The target was the SH2 domain of human tyrosine-protein kinase Fyn.

Target sequence: WYFGKLGRKDAERQLLSFGNPRGTFLIRESETTKGAYSLSIRDWDDMKGDHVKHYKIRKLDNGGYYITTRAQFETLQQLVQHYSERAAGLCCRLVVPC

Starting antibody Fv, numbered sequentially along each chain: VH: EVQLVESGAEVKKPGSSVKVSCMASGGNFRSSSTSWVRQAPGQGLEWMGGIFGYDLSANYAQKFQGRVTITADASTSTVYMELSSLRSEDTAVYYCARIDIPSEDEGPGDTLSVWGQGTTVTVSS VL: QSALTQPASLSGSPGQSITISCSGSSSDIGRFDLVSWYQQHPGKAPKLIIYDVSKRPSGVSDRLSGSKSGTTASLTISGLQAEDEADYYCSSAASGGRYVFGGGTKLTVL

Backbone model:
């Protein structure tokens, strides 16, 4: 699921490819914030149809990661595990890596 | 664009309860949090607690634990704050404010970016 | 008692710059880079002017800037104008989805 320096528009193009279900996701480097990552998720709703949501993954000084202050993780793998089990405020669960 | 509209002003007696509503239009209720912040006359802002739109779980500032209850009706995008055992020092303006999950391409996500107009609650004999 | 400490009042002349400080514990302000600043004019709800330490919402003047070092955040207003006269609050997101506020700073433009 880690795509490195993949840009935001390229992430949207890949996630919106035919055959990717709702909850297809990837993690990439943030284009706008050094040291941050972005979680990109394919979603669907009645208003927008198929679309991609982007969430900033922030880094703690001690090397951990978080999206909200409600949960922090030592690794990106733990973050992916957590949000695969529950959406927890994201647009949907992480279902399948892109 | 998200807008928050609060219920009207209330005058209450000591020992009673007050329930203030906050209705949102626009935005995504399930991916947001709503906080309640009060301001007594001439005083600063005080966070009381909040509710997470996804699972409707609430958390409270220690000062208000046991007296405040925050609930929501997701079908109407309405959040409620109930404060019990009212005292004169609970006289304040009560604001609701929205906290969204951080987003790379949108404005502030984990901050109180949108505020209601405030509800004045007066507690007097 | 506010979790975050701000000076109670500051003043400046039109055209000057001022800086409002905001300090707290590591757990309240130092751990996360999620500091916000709010401007409140009399009789009005607070308005978000700075988020994520240093970012401005759309429509907020570039005369306003924010920074943070360790457990101290700062709001700087350059080119002071009469409309900047207001109360200013810092806030931080803290662990467990909590929020903490500073006690507020009354800014007077003389």
């Amino acid at each position: 699921w880690y795509f490195g320096k993949l840009g935001r528009k390229d992430a949207e193009r890949q996630l919106l490819s035919f055959g990717n279900p709702r909850g297809t996701f990837l993690i990439r480097e943030s284009e706008t914030t050094k040291g941050a990552y972005s979680l990109s998720i394919r979603d669907w709703d009645d208003m927008k149809g198929d679309h991609v949501k982007h969430y900033k993954i922030r880094k703690l000084d001690n090397g951990g990661y978080y999206i909200t202050t409600r949960a922090q993780f030592e690794t990106l793998q733990q973050l992916v595990q957590h949000y695969s089990e529950r959406a927890a405020g994201l647009c949907c669960r992480l279902v399948v890596p892109c | 664009e998200v807008q928050l509209v609060e219920s009207g002003a209330e005058v209450k007696k000591p020992g009673s309860s007050v329930k203030v509503s906050c209705m949102a239009s626009g935005g995504n209720f399930r991916s947001s949090s709503t906080s309640w912040v009060r301001q007594a006359p001439g005083q600063g802002l005080e966070w009381m607690g909040g509710i997470f739109g996804y699972d409707l779980s609430a958390n409270y500032a220690q000062k208000f634990q046991g007296r405040v209850t925050i609930t929501a009706d997701a079908s109407t995008s309405t959040v409620y704050m109930e404060l019990s055992s009212l005292r004169s020092e609970d006289t304040a303006v009560y604001y609701c404010a929205r906290i969204d999950i951080p987003s790379e391409d949108e404005g502030p996500g984990d901050t109180l970016s949108v505020w209601g107009q405030g509800t004045t609650v007066t507690v007097s004999s | 008692q506010s979790a975050l400490t701000q000076p109670a009042s500051l003043s400046g002349s039109p055209g000057q710059s001022i800086t409002i400080s905001c300090s707290g514990s590591s757990s309240d302000i130092g751990r996360f880079d999620l500091v916000s600043w709010y401007q409140q004019h009399p009789g009005k709800a607070p308005k978000l002017i700075i988020y994520d330490v240093s970012k401005r919402p759309s429509g907020v003047s570039d005369r306003l800037s924010g920074s943070k070092s360790g457990t101290t955040a700062s709001l700087t207003i350059s080119g002071l104008q009469a409309e900047d006269e207001a109360d200013y609050y810092c806030s931080s997101a803290a662990s467990g989805g909590r929020y903490v506020f500073g006690g507020g700073t009354k800014l007077t433009v003389l």

All structures and effects described here came from a structural model and are plausible predictions that no measurement has confirmed.

## Trial 1: CDR-L1 and CDR-L3

The substitutions were VL p.Phe32Leu + VL p.Gly96Ser. VL Phe32 had packed against Fyn Leu60, Tyr66, Thr69 and Gln72, and VL Gly96 had made a backbone hydrogen bond with Fyn Thr69. By the model, the variant was less likely to bind than the starting design, which remained the incumbent. The leucine reached only Leu60 and Tyr66. The serine kept its bond, but VL Ala94 lost its own to Thr69, suggesting a disturbed CDR-L3.

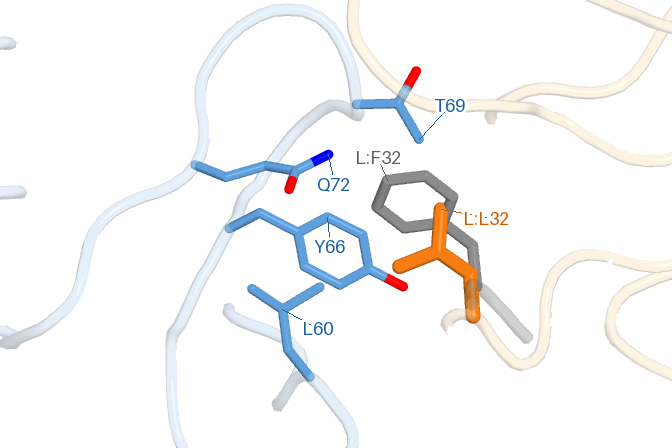
VL p.Phe32Leu beside Fyn Leu60, Tyr66, Thr69 and Gln72, with the old side chain gray, the new one orange and target residues blue. In every panel, a dashed line is a polar contact in that particular model; some don't hold up in repeat predictions, and the text doesn't count them.

## Trial 2: CDR-H1 and CDR-L1

In VH p.Ser31Asp + VL p.Phe32Tyr, the serine had only grazed Fyn Gly89, while the phenylalanine had covered the patch around Fyn Tyr66. The model rated this pair less likely to bind than the incumbent. The aspartate formed a salt bridge with Fyn Lys53, and the tyrosine kept most of the packing and hydrogen-bonded to Fyn Gln72. VH Phe52 lost Fyn Ala88, but the contacts did not clearly explain the decline.

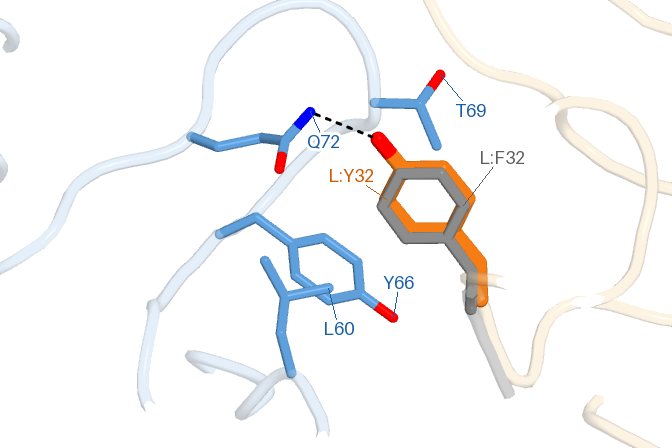
VL p.Phe32Tyr with Fyn Leu60, Tyr66, Thr69 and Gln72.

## Trial 3: CDR-H2 and CDR-L3

VH p.Ser57Gln + VL p.Ala93Tyr enlarged residues that had lightly touched Fyn Arg70 and Thr69, respectively. Binding became less likely, by the model, and both were dropped. The glutamine stayed peripheral. The tyrosine packed on Thr69, but VL Ala94, Gly96 and Gly97 all lost their backbone hydrogen bonds to that residue. The bulky ring may have pushed the loop away.

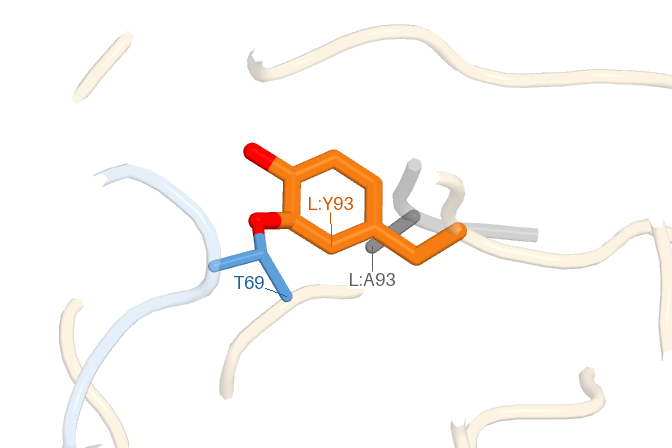
VL p.Ala93Tyr next to Fyn Thr69.

## Trial 4: CDR-H2 and CDR-H3

Next came VH p.Phe52Trp + VH p.Asp105Gln. The phenylalanine had rested on Fyn Arg70, Ala88 and Gly89, and the aspartate had paired with Fyn Arg8. The model found the variant about as likely to bind, so the incumbent stayed. Tryptophan covered the same surface. Glutamine exchanged the salt bridge for a hydrogen bond to Fyn Glu12 and packing on Fyn His54, perhaps an even trade.

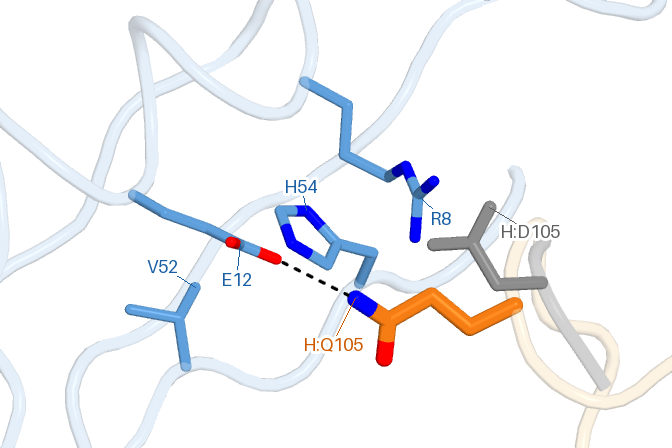
VH p.Asp105Gln with Fyn Arg8, Glu12, Val52 and His54.

## Trial 5: CDR-H3 and CDR-L1

VH p.Pro102Ile + VL p.Leu34Asp replaced a proline that had packed on Fyn Ile67 and a leucine that had lain against Fyn Arg58. The result was less likely to bind, by the model, and was set aside. The isoleucine merely brushed Fyn Tyr55 and Lys56, and the aspartate formed no salt bridge with Arg58. Lost packing at either site, or a looser CDR-H3 without the proline ring, could have been responsible.

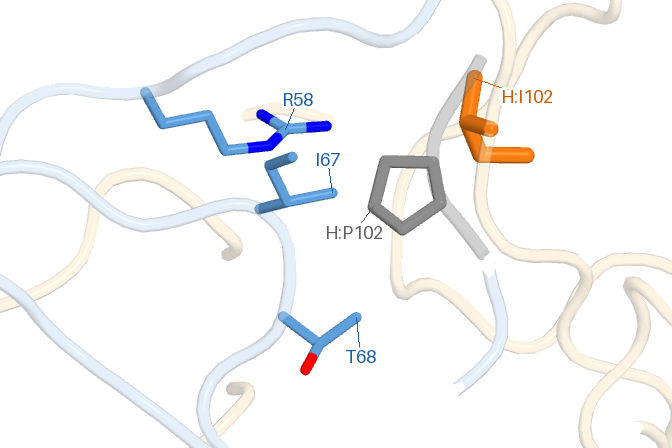
VH p.Pro102Ile with Fyn Arg58, Ile67 and Thr68.

## Trial 6: CDR-H3

This trial combined VH p.Glu104Tyr + VH p.Asp110Gln. The glutamate had formed a salt bridge with Fyn Arg28 and hydrogen bonds to Fyn Ser30 and Ser38, whereas the aspartate had just reached Fyn Thr68. The modelled likelihood of binding hardly moved, and neither was kept. The tyrosine packed on Fyn Thr32 and Lys56, while the glutamine packed on Thr68 and bonded to the backbone of Fyn Ile67. These gains possibly offset the lost polar network.

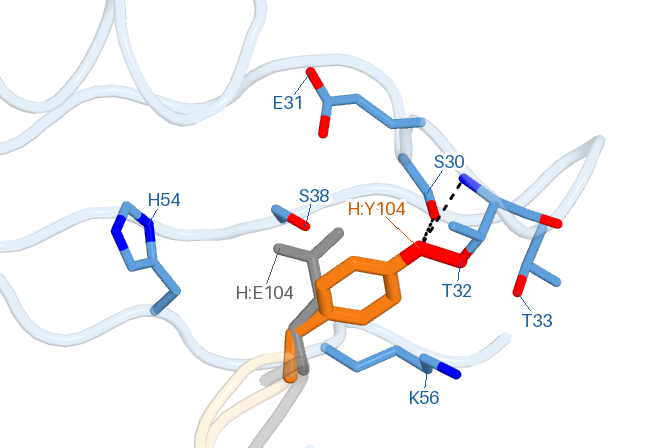
VH p.Glu104Tyr among Fyn Ser30, Glu31, Thr32, Thr33, Ser38, His54 and Lys56.

## Trial 7: CDR-L3

VL p.Ser95Leu + VL p.Gly96Asp altered neighbors at Fyn Thr69, which the serine had skimmed and the glycine had bonded through its backbone. The model judged the variant less likely to bind than the incumbent. The leucine made only faint contact with Thr69 and Fyn Gln72, and the aspartate preserved the backbone bond. The contacts left the decline unexplained, although this turn may prefer a conformation that glycine adopts most easily.

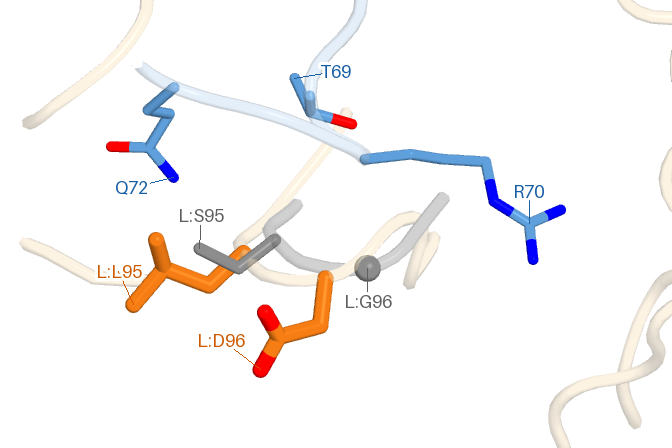
VL p.Ser95Leu + VL p.Gly96Asp with Fyn Thr69, Arg70 and Gln72.

## Trial 8: CDR-H2

On its own, VH p.Phe52Glu put an acid in place of the ring on Fyn Arg70, Ala88 and Gly89. By the model, binding was about equally likely, and the incumbent stood. The glutamate lost Ala88 and Gly89 but packed on Arg70 and formed a salt bridge with it. An aromatic ring was apparently unnecessary here.

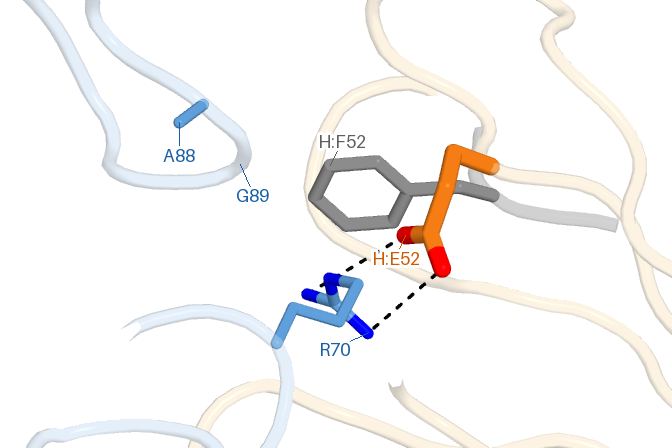
VH p.Phe52Glu with Fyn Arg70, Ala88 and Gly89.

## Trial 9: CDR-L1

VL p.Phe32Val shrank the side chain that had spanned Fyn Leu60, Tyr66, Thr69 and Gln72. The model saw no real change in the likelihood of binding, so the phenylalanine stayed. Valine packed only on Tyr66. VL Gly97 lost its bond to Thr69, while VL Arg31 gained a backbone bond with Fyn Asp61 and VH Glu104 a salt bridge with Fyn Arg8. The broad packing therefore seemed dispensable, which cast suspicion on the accompanying substitutions in trials 1 and 2.

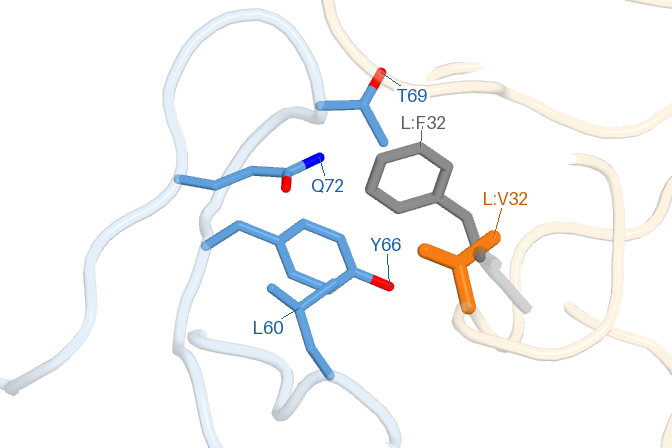
VL p.Phe32Val with Fyn Leu60, Tyr66, Thr69 and Gln72.

## Trial 10: CDR-L3

VL p.Ala94Leu lengthened a residue whose backbone had hydrogen-bonded to Fyn Thr69. This design was more likely to bind, by the model, and became the incumbent. The leucine kept that bond and added no target contact of its own. VL Leu34 gained packing on Fyn Tyr66, although VL Asp33 came close to the like-charged Fyn Asp61. The benefit was probably indirect, perhaps through better seating of the VL loops.

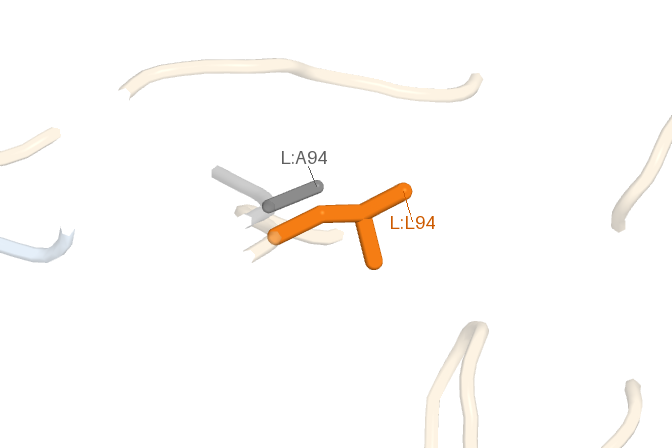
VL p.Ala94Leu, with no target residue close enough to draw.

## Trial 11: CDR-H3 and CDR-L3

In VH p.Pro102Asp + VL p.Gly96Asn, the proline had lain loosely along Fyn His54, Tyr55, Lys56, Arg58 and Ile67, and the glycine had bonded to Fyn Thr69. The model made the pair less likely to bind than the new incumbent. The asparagine retained the backbone bond. The aspartate paired with Fyn Lys53, but VH Glu104 lost its backbone bond with His54, suggesting that CDR-H3 had shifted. Either substitution could have cost a favorable loop shape.

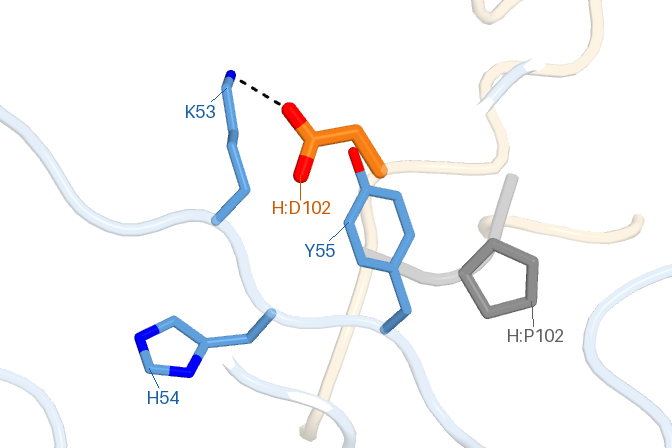
VH p.Pro102Asp with Fyn Lys53, His54 and Tyr55, the old binder laid onto the new pose.

## Trial 12: CDR-H2

VH p.Phe52Val trimmed a ring that, in this incumbent, had packed on Fyn Arg70 and Ala88. Binding was neither more nor less likely to any clear degree, by the model, and valine was not adopted. It kept only Arg70, to which VH Ser57 lost a hydrogen bond. Every residue tried at VH 52 had reached that arginine, which may have been all the position needed.

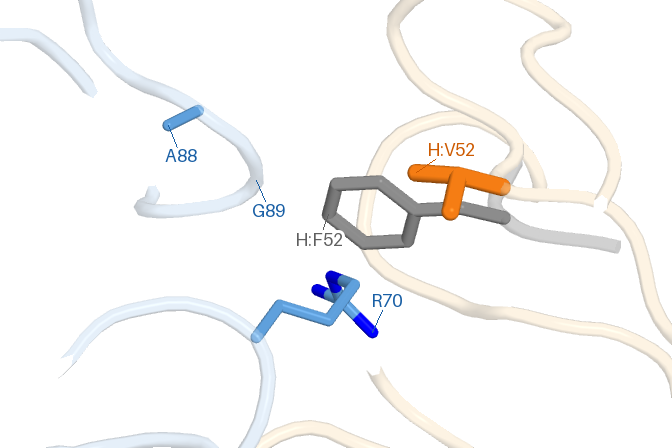
VH p.Phe52Val with Fyn Arg70, Ala88 and Gly89.

## Trial 13: CDR-H3

VH p.Ser103Asp + VH p.Glu106Ser moved a negative charge along the loop. The serine had packed on Fyn Tyr55 and the glutamate on Fyn Thr32. The model put the variant about level with the incumbent, which was retained. The new aspartate only grazed Fyn His54, and the new serine had no stable partner, so the old contacts were probably worth little.

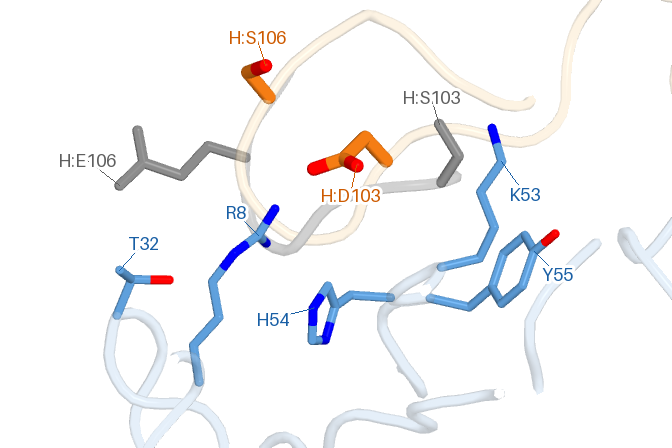
VH p.Ser103Asp + VH p.Glu106Ser with Fyn Arg8, Thr32, Lys53, His54 and Tyr55.

## Trial 14: CDR-H2

VH p.Leu56Gly removed a side chain that had made no lasting contact with Fyn. It left the modelled chance of binding essentially unchanged and was not carried forward. The glycine also stayed clear of the target. VH Ser57 again lost its hydrogen bond to Fyn Arg70, which suggested that this bond mattered little.

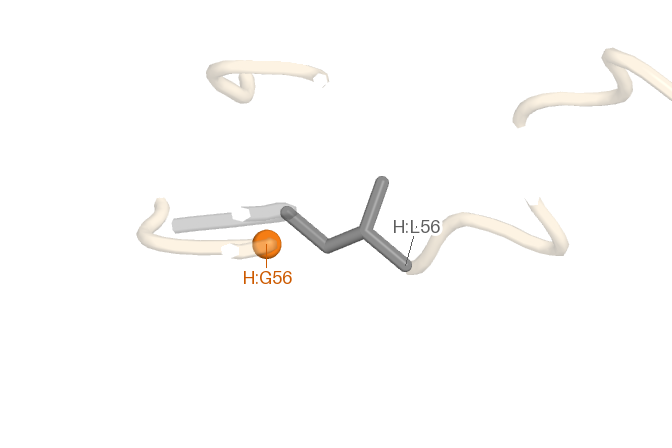
VH p.Leu56Gly, with no target residue near enough to show.

## Trial 15: CDR-H3

In VH p.Ile99Ser + VH p.Ser103Asp, the isoleucine had lacked a steady partner on Fyn, and the serine had packed on Fyn Tyr55. By the model, the pair was more likely to bind, and both entered the incumbent. VH Ser99 stayed off the target, while VH Asp103 formed a salt bridge with Fyn Arg8. VH Asp110 gained packing and hydrogen bonds at Fyn Thr69, though VL Leu34 left Fyn Arg58. Since the same aspartate had brought no gain in trial 13, the smaller residue at VH 99 may have helped the loop settle, but it was never tested alone.

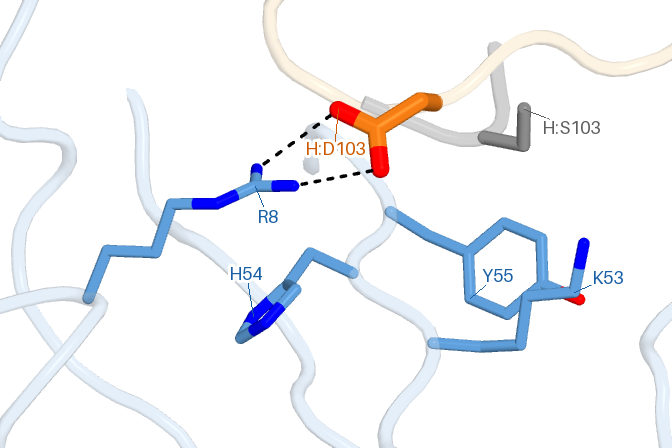
VH p.Ser103Asp with Fyn Arg8, Lys53, His54 and Tyr55.

## Trial 16: CDR-H3

VH p.Glu106Ser + VH p.Pro108Lys changed residues that had no persistent target contact in this incumbent. The model rated the result more likely to bind, and it became the incumbent. The serine remained free, and the lysine made a backbone hydrogen bond to Fyn Arg58. VH Ile101 gained packing on Fyn Ile67 and Leu90, and VH Pro102 a backbone bond with Fyn Lys56, while VH Asp103 lost Fyn Arg8 and VH Glu104 left Lys56. Removing the proline plausibly let the loop lie closer, although the substitutions' effects could not be separated.

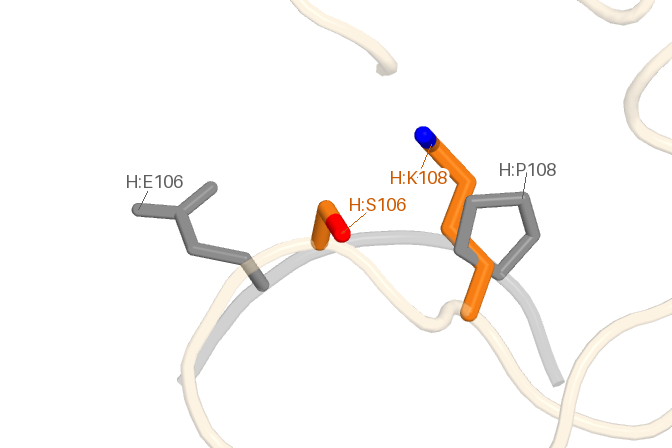
VH p.Glu106Ser + VH p.Pro108Lys, with no target residue close enough to draw.

## Trial 17: CDR-H3 and CDR-L3

VH p.Pro102Leu + VL p.Ala93Tyr replaced the proline that had packed on Fyn Ile67 and bonded to Fyn Lys56, along with the alanine at the edge of Fyn Thr69. The variant was far less likely to bind, by the model, and was discarded. It could not be placed reliably on the target, so no new contacts could be assigned. Both positions had featured in earlier declines, and disturbing both loops together may have undermined the whole arrangement.

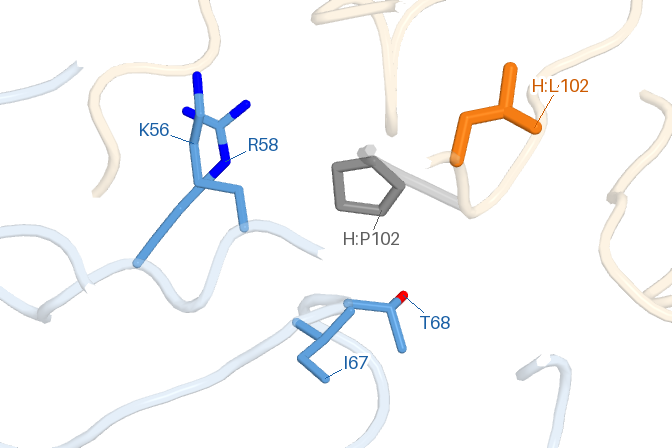
VH p.Pro102Leu with Fyn Lys56, Arg58, Ile67 and Thr68.

## Trial 18: CDR-H1 and CDR-H3

In VH p.Arg30Ala + VH p.Ser113Asp, the arginine had only brushed Fyn Gly89, and the serine had made no steady contact. The model considered binding about as likely as before, and the incumbent stayed. The alanine still skimmed Gly89 and the aspartate found no partner, so charge at these outlying positions seemed unimportant.

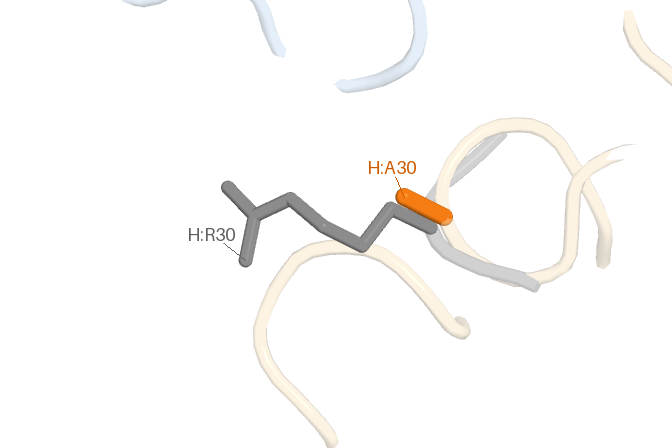
VH p.Arg30Ala, with no target residue near enough to show.

## The final design

The best design was the incumbent from trial 16, carrying VL p.Ala94Leu + VH p.Ile99Ser + VH p.Ser103Asp + VH p.Glu106Ser + VH p.Pro108Lys. By the model, it was far more likely to bind than the starting design, and its interface was predicted with confidence.

Final sequence: VH: EVQLVESGAEVKKPGSSVKVSCMASGGNFRSSSTSWVRQAPGQGLEWMGGIFGYDLSANYAQKFQGRVTITADASTSTVYMELSSLRSEDTAVYYCARSDIPDEDSGKGDTLSVWGQGTTVTVSS VL: QSALTQPASLSGSPGQSITISCSGSSSDIGRFDLVSWYQQHPGKAPKLIIYDVSKRPSGVSDRLSGSKSGTTASLTISGLQAEDEADYYCSSALSGGRYVFGGGTKLTVL

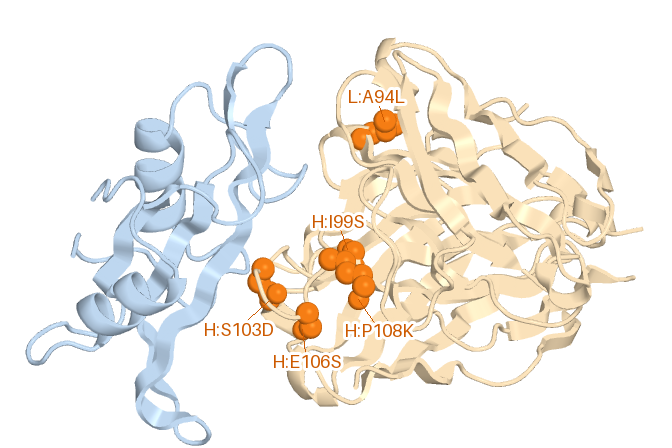
The whole final complex, with Fyn pale blue, the binder pale orange and the side chains that differ from the start as orange spheres.

## What the predictions favored

CDR-H3 carried much of the modelled interface. Hydrophobic VH Ile101 packed on Fyn Tyr55, Ile67, Thr68, Gly89 and Leu90, with VH Pro102 beside it. Acidic residues met the basic patch: VH Asp103 paired with Fyn Lys53, VH Glu104 with Fyn Arg8 and Arg28, and VH Asp105 with Arg8. The latter two acids could each be replaced in variants that gained other contacts, and a new salt bridge did not guarantee improvement.

Fyn Thr69 was the other focus, held by VH Asp110 and the backbones of VL Leu94, Gly96 and Gly97. The predictions favored leucine at VL 94, a small residue at VL 93 and glycine at VL 96. They also favored the paired changes that put serine at VH 99 and 106, aspartate at VH 103 and lysine at VH 108, probably largely through loop shape.

At the edges, VH 52 accepted aromatic, aliphatic or acidic side chains against Fyn Arg70, and VL 32 tolerated valine against Fyn Tyr66. The predictions argued against replacing VH Pro102 or VL Gly96, and against tyrosine at VL 93. Every such variant was less likely to bind, by the model, though each also carried a second substitution.